Interviewer: A lone phenylalanine stands out among the lysines and aliphatic side chains at this site on bacterial large ribosomal subunit protein uL22.

The target sequence is: MKAHLRGIRMSPKKANIVAGLVRGMNAEKALDVLRFTANKPAQVLLKVLKSAVANAEHNDGKNRSNLVIESLIINKGPVYKRYLPSTRGRALPLRKPTTHITIELAETK

The starting minibinder, 84 residues long, is: SRIRRAVRRLIREAAREMAGYSPAQREIGRRLLASDDVDVLDALLYRLMNVIFAVADEPDFDDEATARIVRKTRQILTGLMELQ

Modelled complex:
């Protein structure tokens, strides 16, 4: 019972900080925590978690109240490099980090 | 209730784990902890996360202190949800 989201333009470090709030938590409680936190990484994690819960309900017939977050993995994605124009003719570098998110749910006993 | 007091204590402990953060960021935490407004308690958690995010971009980011703060924040959030 999995959901993935890849190549999201946000910091993996910040995503992992928010993920630490909900790892191993009951899925319904984690949905509430992520909605309560209400920052960009929490909104993205909320979307991925909602997808994992919907997959478990629709594809596997599971009850969402019995689901826990078994695995929440944050990986670094590609770093996109951009440049700003400069009056000296040399561009100033910008780094745009990306993040890959994987959530796996398990049924509680 | 006693939960409001417990939440303020846990947030104060989390703010102290910010020893590697800037003095201005620590002062924001102290001012927010002095508030008695109930609606401000939800904003405290949001603003605490924003302080952590600002420091996360610094080259000398303290992973261990941040992990302790996240653990305490999780305890606070769990306690608040048990009251709902």

What does an outcome mean here?

Designer: Every structure and every shift in binding is computed, and none is measured. Each mutant is compared with the parent sequence, the best design up to that point.

Interviewer: What does R to G at position 74, in the binder's fourth helix, do?

Designer: The starting design has no reliable placement on the target, so R74 has no assignable contacts. Predicted binding is reduced. The mutant's placement is also uncertain, leaving no structural explanation.

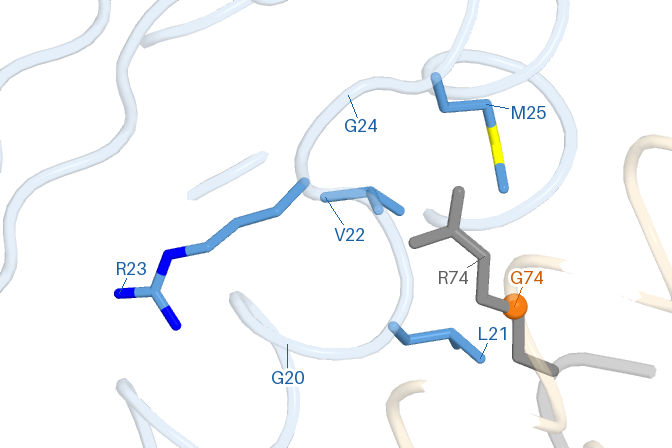
R to G at position 74 near target G20, L21 and M25, with the old side chain gray, the new residue orange and target residues blue. In every panel, a dashed line is a polar contact in that particular model; the text follows the consensus of the predictions, so the two can differ.

Interviewer: And D to W at position 57, in the loop after helix 3?

Designer: The partners of D57 are likewise unknown here. The change is computed to be unfavorable, and without a dependable pose I cannot say why.

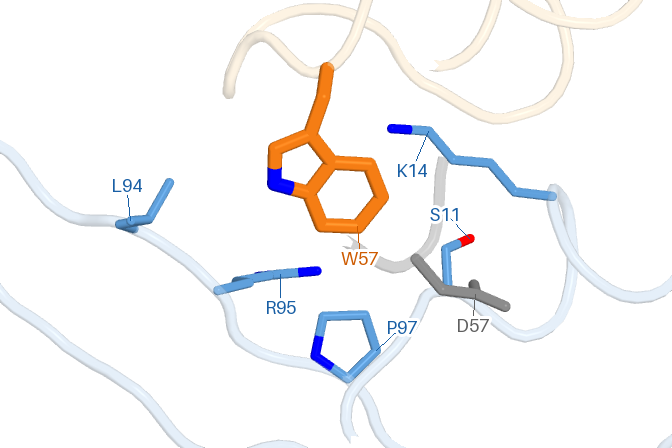
D to W at position 57 near target S11 and K14, with the old binder laid onto the new pose.

Interviewer: What about T to S at position 66, in helix 4?

Designer: T66 has no contacts I can trust. Predicted binding is essentially unchanged. The serine grazes target I17, but the parent sequence stays as it is.

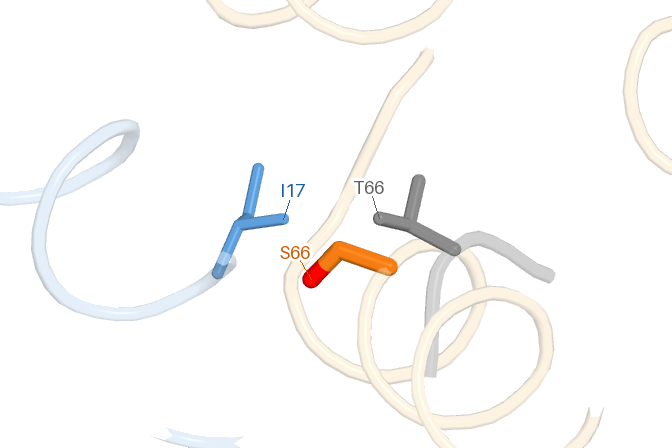
T to S at position 66, with target I17.

Interviewer: How does M to H at position 49, in helix 3, fare?

Designer: Where M49 meets the target is unresolved, and the mutant scores below the parent sequence. The histidine cannot be placed either, so the cause remains open.

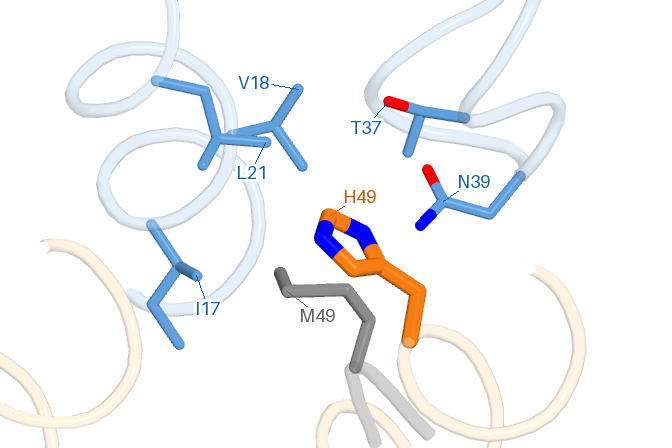
M to H at position 49, with target I17, V18 and L21.

Interviewer: One turn along that helix comes F to V at position 53.

Designer: F53 has no defined partner. This mutant is predicted to bind far more tightly and becomes the parent sequence. The binder now takes a well-defined position, with V53 against target K14. The phenyl ring is probably too bulky to let the helix seat, whereas valine offers a compact nonpolar surface to the lysine's hydrocarbon stem.

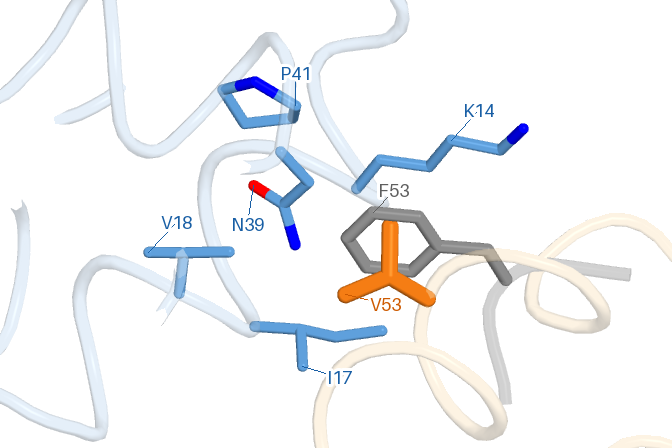
F to V at position 53, with target K14, I17 and V18.

Interviewer: With V53 in place, what about A to Y at position 56?

Designer: This loop alanine rests against target K14 and makes a backbone hydrogen bond to target K13. Predicted binding is greatly reduced. The complex loses its clear arrangement, which suggests there is no room for a ring.

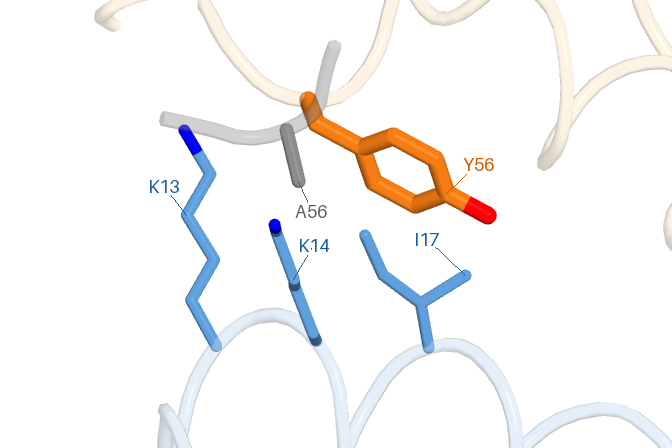
A to Y at position 56, with target K13, K14 and I17.

Interviewer: How does R to G at position 74 behave in this background?

Designer: Here R74 hydrogen-bonds to the backbone of target G20 and lies against target L21 and M25. The change is computed to be strongly favorable and is carried forward with V53. Glycine only brushes L21 and M25, so removing bulk may let helix 4 settle better. The same change is unfavorable alongside F53, perhaps because the extra room helps only once helix 3 fits.

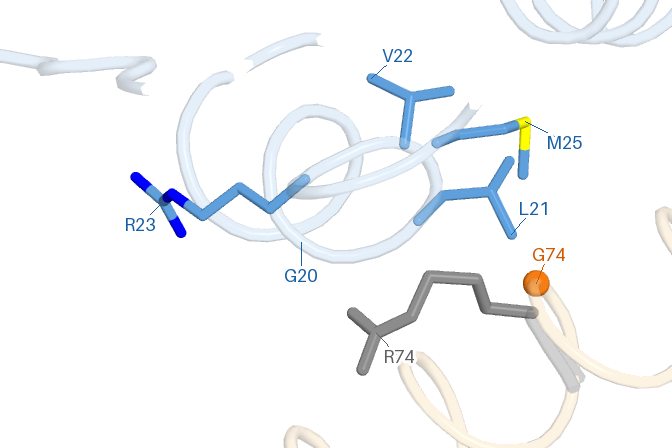
R to G at position 74, with target G20, L21 and M25.

Interviewer: And A to Y at position 56, now alongside both V53 and G74?

Designer: A56 still touches target K14 and keeps its backbone bond to target K13. Again the mutant scores far below the parent sequence, with no trustworthy pose. Room made at position 74 apparently does nothing for this loop.

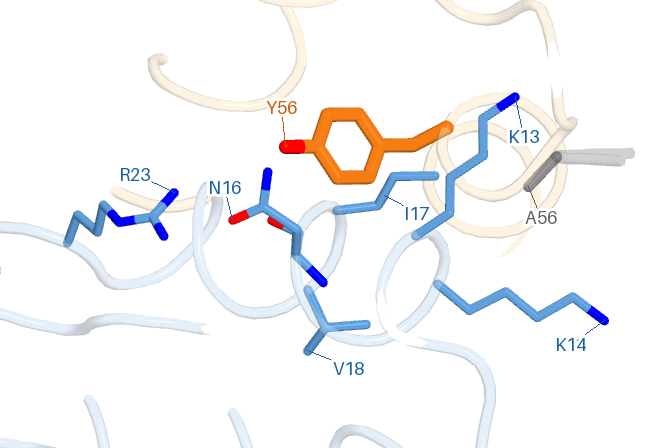
A to Y at position 56, laid onto the earlier design's pose, with target K13, K14 and I17.

Interviewer: What happens with N to Y at position 50, in helix 3?

Designer: N50 hydrogen-bonds to target N39 and to the backbone of target T37. Tyrosine is predicted to weaken binding severely, and the docking becomes uncertain. A short amide can both donate and accept hydrogen bonds, and a long phenol probably cannot reproduce that geometry.

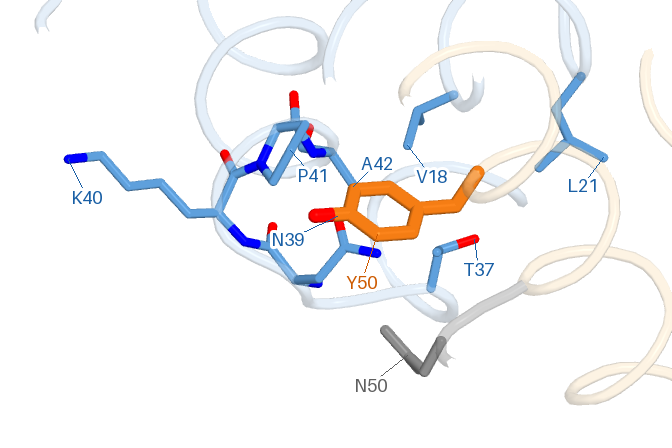
N to Y at position 50, laid onto the earlier design's pose, with target T37 and N39.

Interviewer: And D to Y at position 63, early in helix 4?

Designer: D63 forms a salt bridge with target K13. The mutant is predicted to bind much more weakly. Tyrosine lies against target K13 and I17 and hydrogen-bonds to target N16, but these contacts seem a poor exchange for the charge pair.

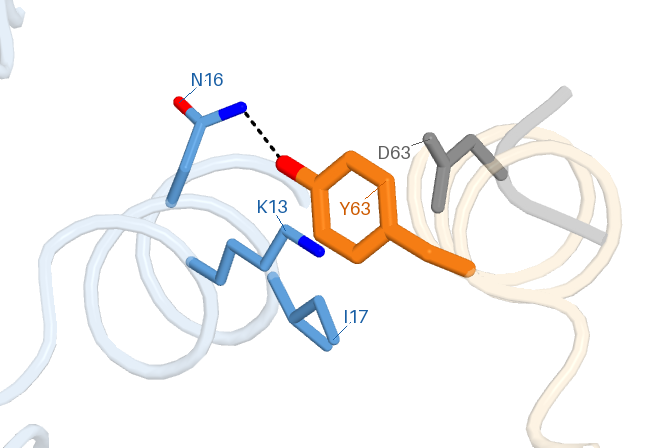
D to Y at position 63, with target K13, N16 and I17.

Interviewer: Over in helix 2, what does A to R at position 34 do?

Designer: A34 has no lasting contact with the target, yet the change is computed to be unfavorable. Arginine finds no partner there either, so the contacts do not explain it.

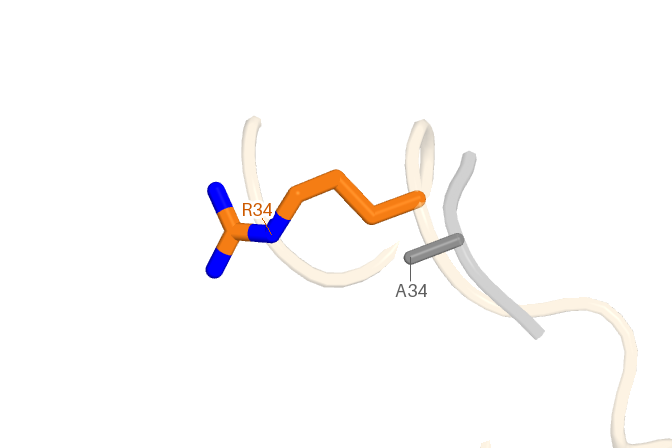
A to R at position 34, with no target residue close enough to draw.

Interviewer: Back in the loop, how about A to Q at position 56?

Designer: The alanine has its backbone bond to target K13 and its contact with target K14. With glutamine, predicted binding is sharply reduced, and no clear pose emerges. Since a flexible polar side chain fares like an aromatic one, size is the likely problem.

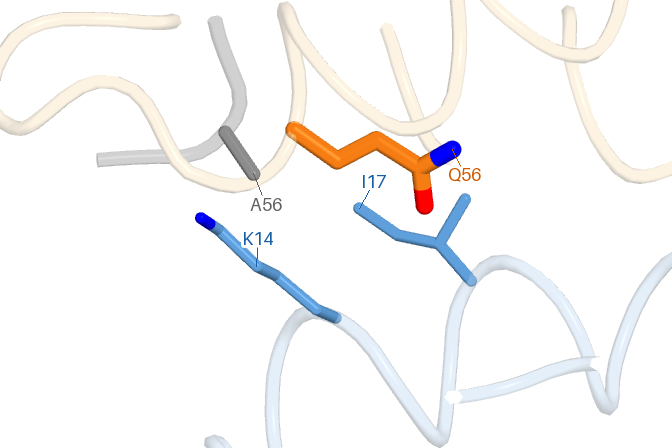
A to Q at position 56, laid onto the earlier design's pose, with target K14 and I17.

Interviewer: What of L to I at position 77, in helix 4?

Designer: L77 sits against target V33. The mutant scores about level with the parent sequence, so leucine stays. Isoleucine makes only glancing contact with target L21 and V33, suggesting some tolerance for a different nonpolar shape.

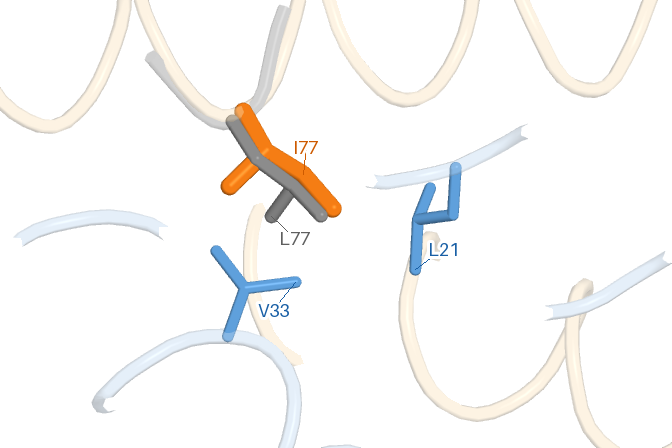
L to I at position 77, with target L21 and V33.

Interviewer: And D to I at position 57?

Designer: In the current parent sequence, this loop aspartate forms a salt bridge with target K14. The change is computed to be highly unfavorable, and the binder can no longer be placed reliably. Losing the charge is a plausible cause, consistent with the earlier tryptophan mutant.

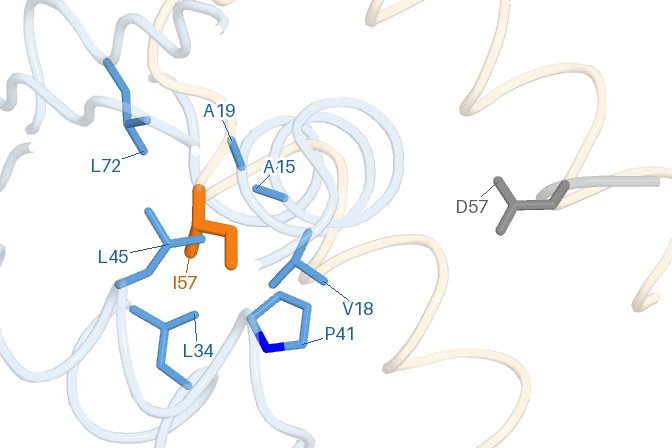
D to I at position 57, laid onto the earlier design's pose, with target A15, V18 and P41.

Interviewer: What follows from D to K at position 42, in helix 3?

Designer: D42 makes no persistent target contact. The change is predicted to strengthen binding, and K42 joins V53 and G74 in the parent sequence. Lysine has no steady partner either, so contacts do not account for the gain. Relief of repulsion from nearby target D32 is one possibility.

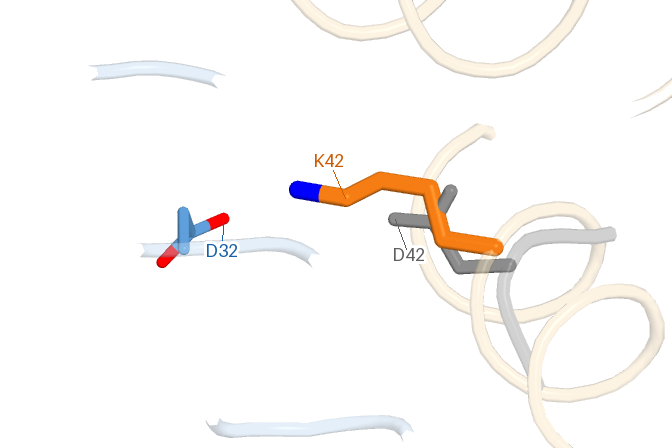
D to K at position 42, with target D32.

Interviewer: How about T to V at position 73, in helix 4?

Designer: T73 leans on target L21. Predicted binding is about the same, and threonine is retained. The similarly shaped valine also meets L21, so the hydroxyl appears to matter little.

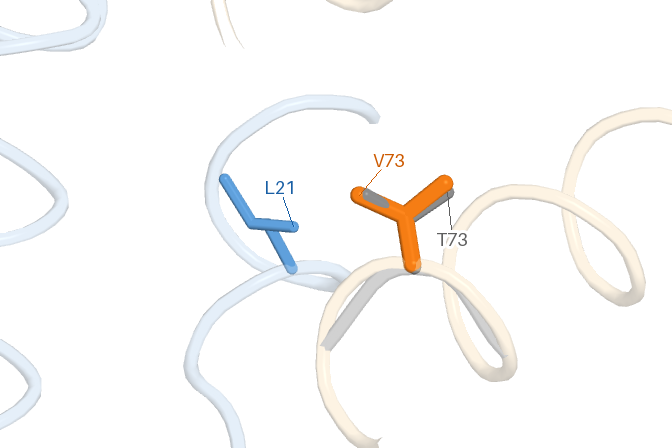
T to V at position 73, with target L21.

Interviewer: Next door, what does G to I at position 74 do?

Designer: G74 just skims target L21 and M25. The mutant is predicted to bind more weakly. Isoleucine presses on L21, but binder V70 loses target G20 and L21, and binder D57 trades its salt bridge with target K14 for a hydrogen bond to target S11. Binder V53 gains contact with target I17. Bulk here seems to shift the whole interface, which fits glycine also scoring above arginine once V53 is present.

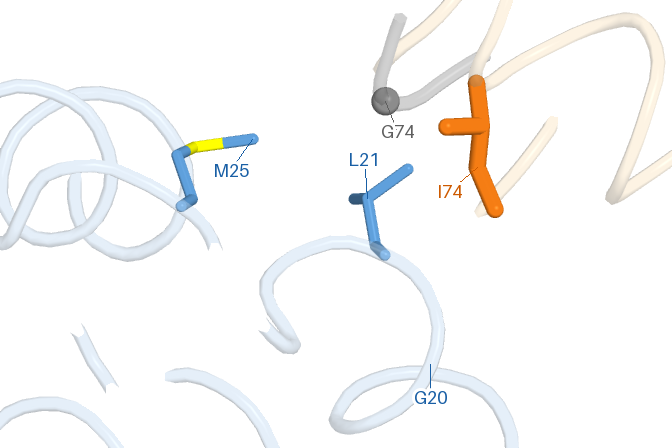
G to I at position 74, with target G20, L21 and M25.

Interviewer: And E to R at position 82, near the binder's C terminus?

Designer: E82 lightly touches target K29. Predicted binding is effectively unchanged, and the change is not kept. Arginine has no regular target contact, suggesting that this edge position contributes little.

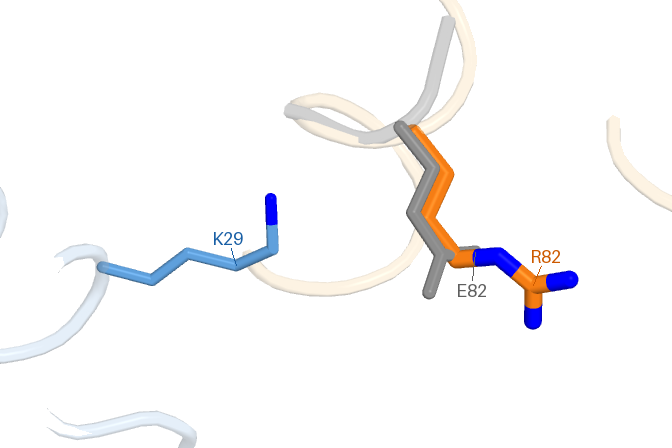
E to R at position 82, with target K29.

Interviewer: Which design comes out best overall?

Designer: It combines F to V at position 53, R to G at position 74 and D to K at position 42. It is predicted to bind far more tightly than the start, with a confidently modelled interface.

Its sequence is: SRIRRAVRRLIREAAREMAGYSPAQREIGRRLLASDDVDVLKALLYRLMNVIVAVADEPDFDDEATARIVRKTGQILTGLMELQ

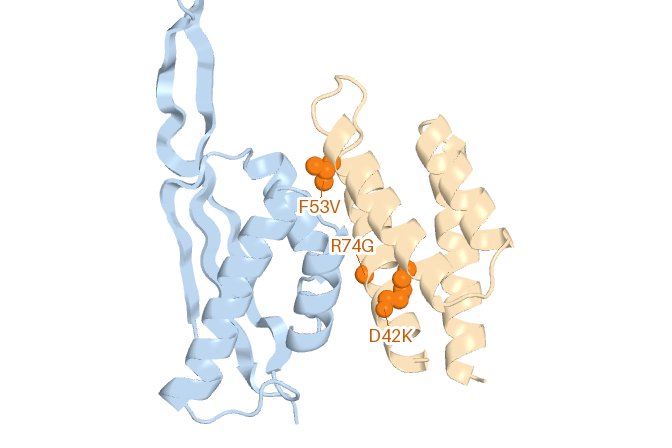
The whole final complex, with the target pale blue, the binder pale orange and the side chains that differ from the start as orange spheres.

Interviewer: So what does this target want from a binder?

Designer: The predictions favor two helices laying a mostly nonpolar face over the target's I17, L21 and V33. From helix 3, M49 and I52 cover target I17, M49 also reaches target L21, and Y46 meets target V33, F36 and T37. From helix 4, V70 and T73 cover target L21, while L77, T78 and M81 cover the patch formed by target K29 and V33. Binder F61, in the loop, rests on target K13 and I17. Many of these roles come from the modelled structure alone.

Around that face, the predictions favor acids at binder positions 57 and 63 to pair with target K14 and K13, and asparagine at 50 to hydrogen-bond with target T37 and N39. Lysine is preferred to aspartate at 42, although added positive charge brings no gain at 34 or 82.

Above all, they favor small residues where the binder comes closest: valine at 53, alanine at 56 and, with that valine present, glycine at 74. They disfavor bulk at those positions, and they disfavor exchanging the polar anchors for aromatic or aliphatic side chains, even when the replacement makes new contacts.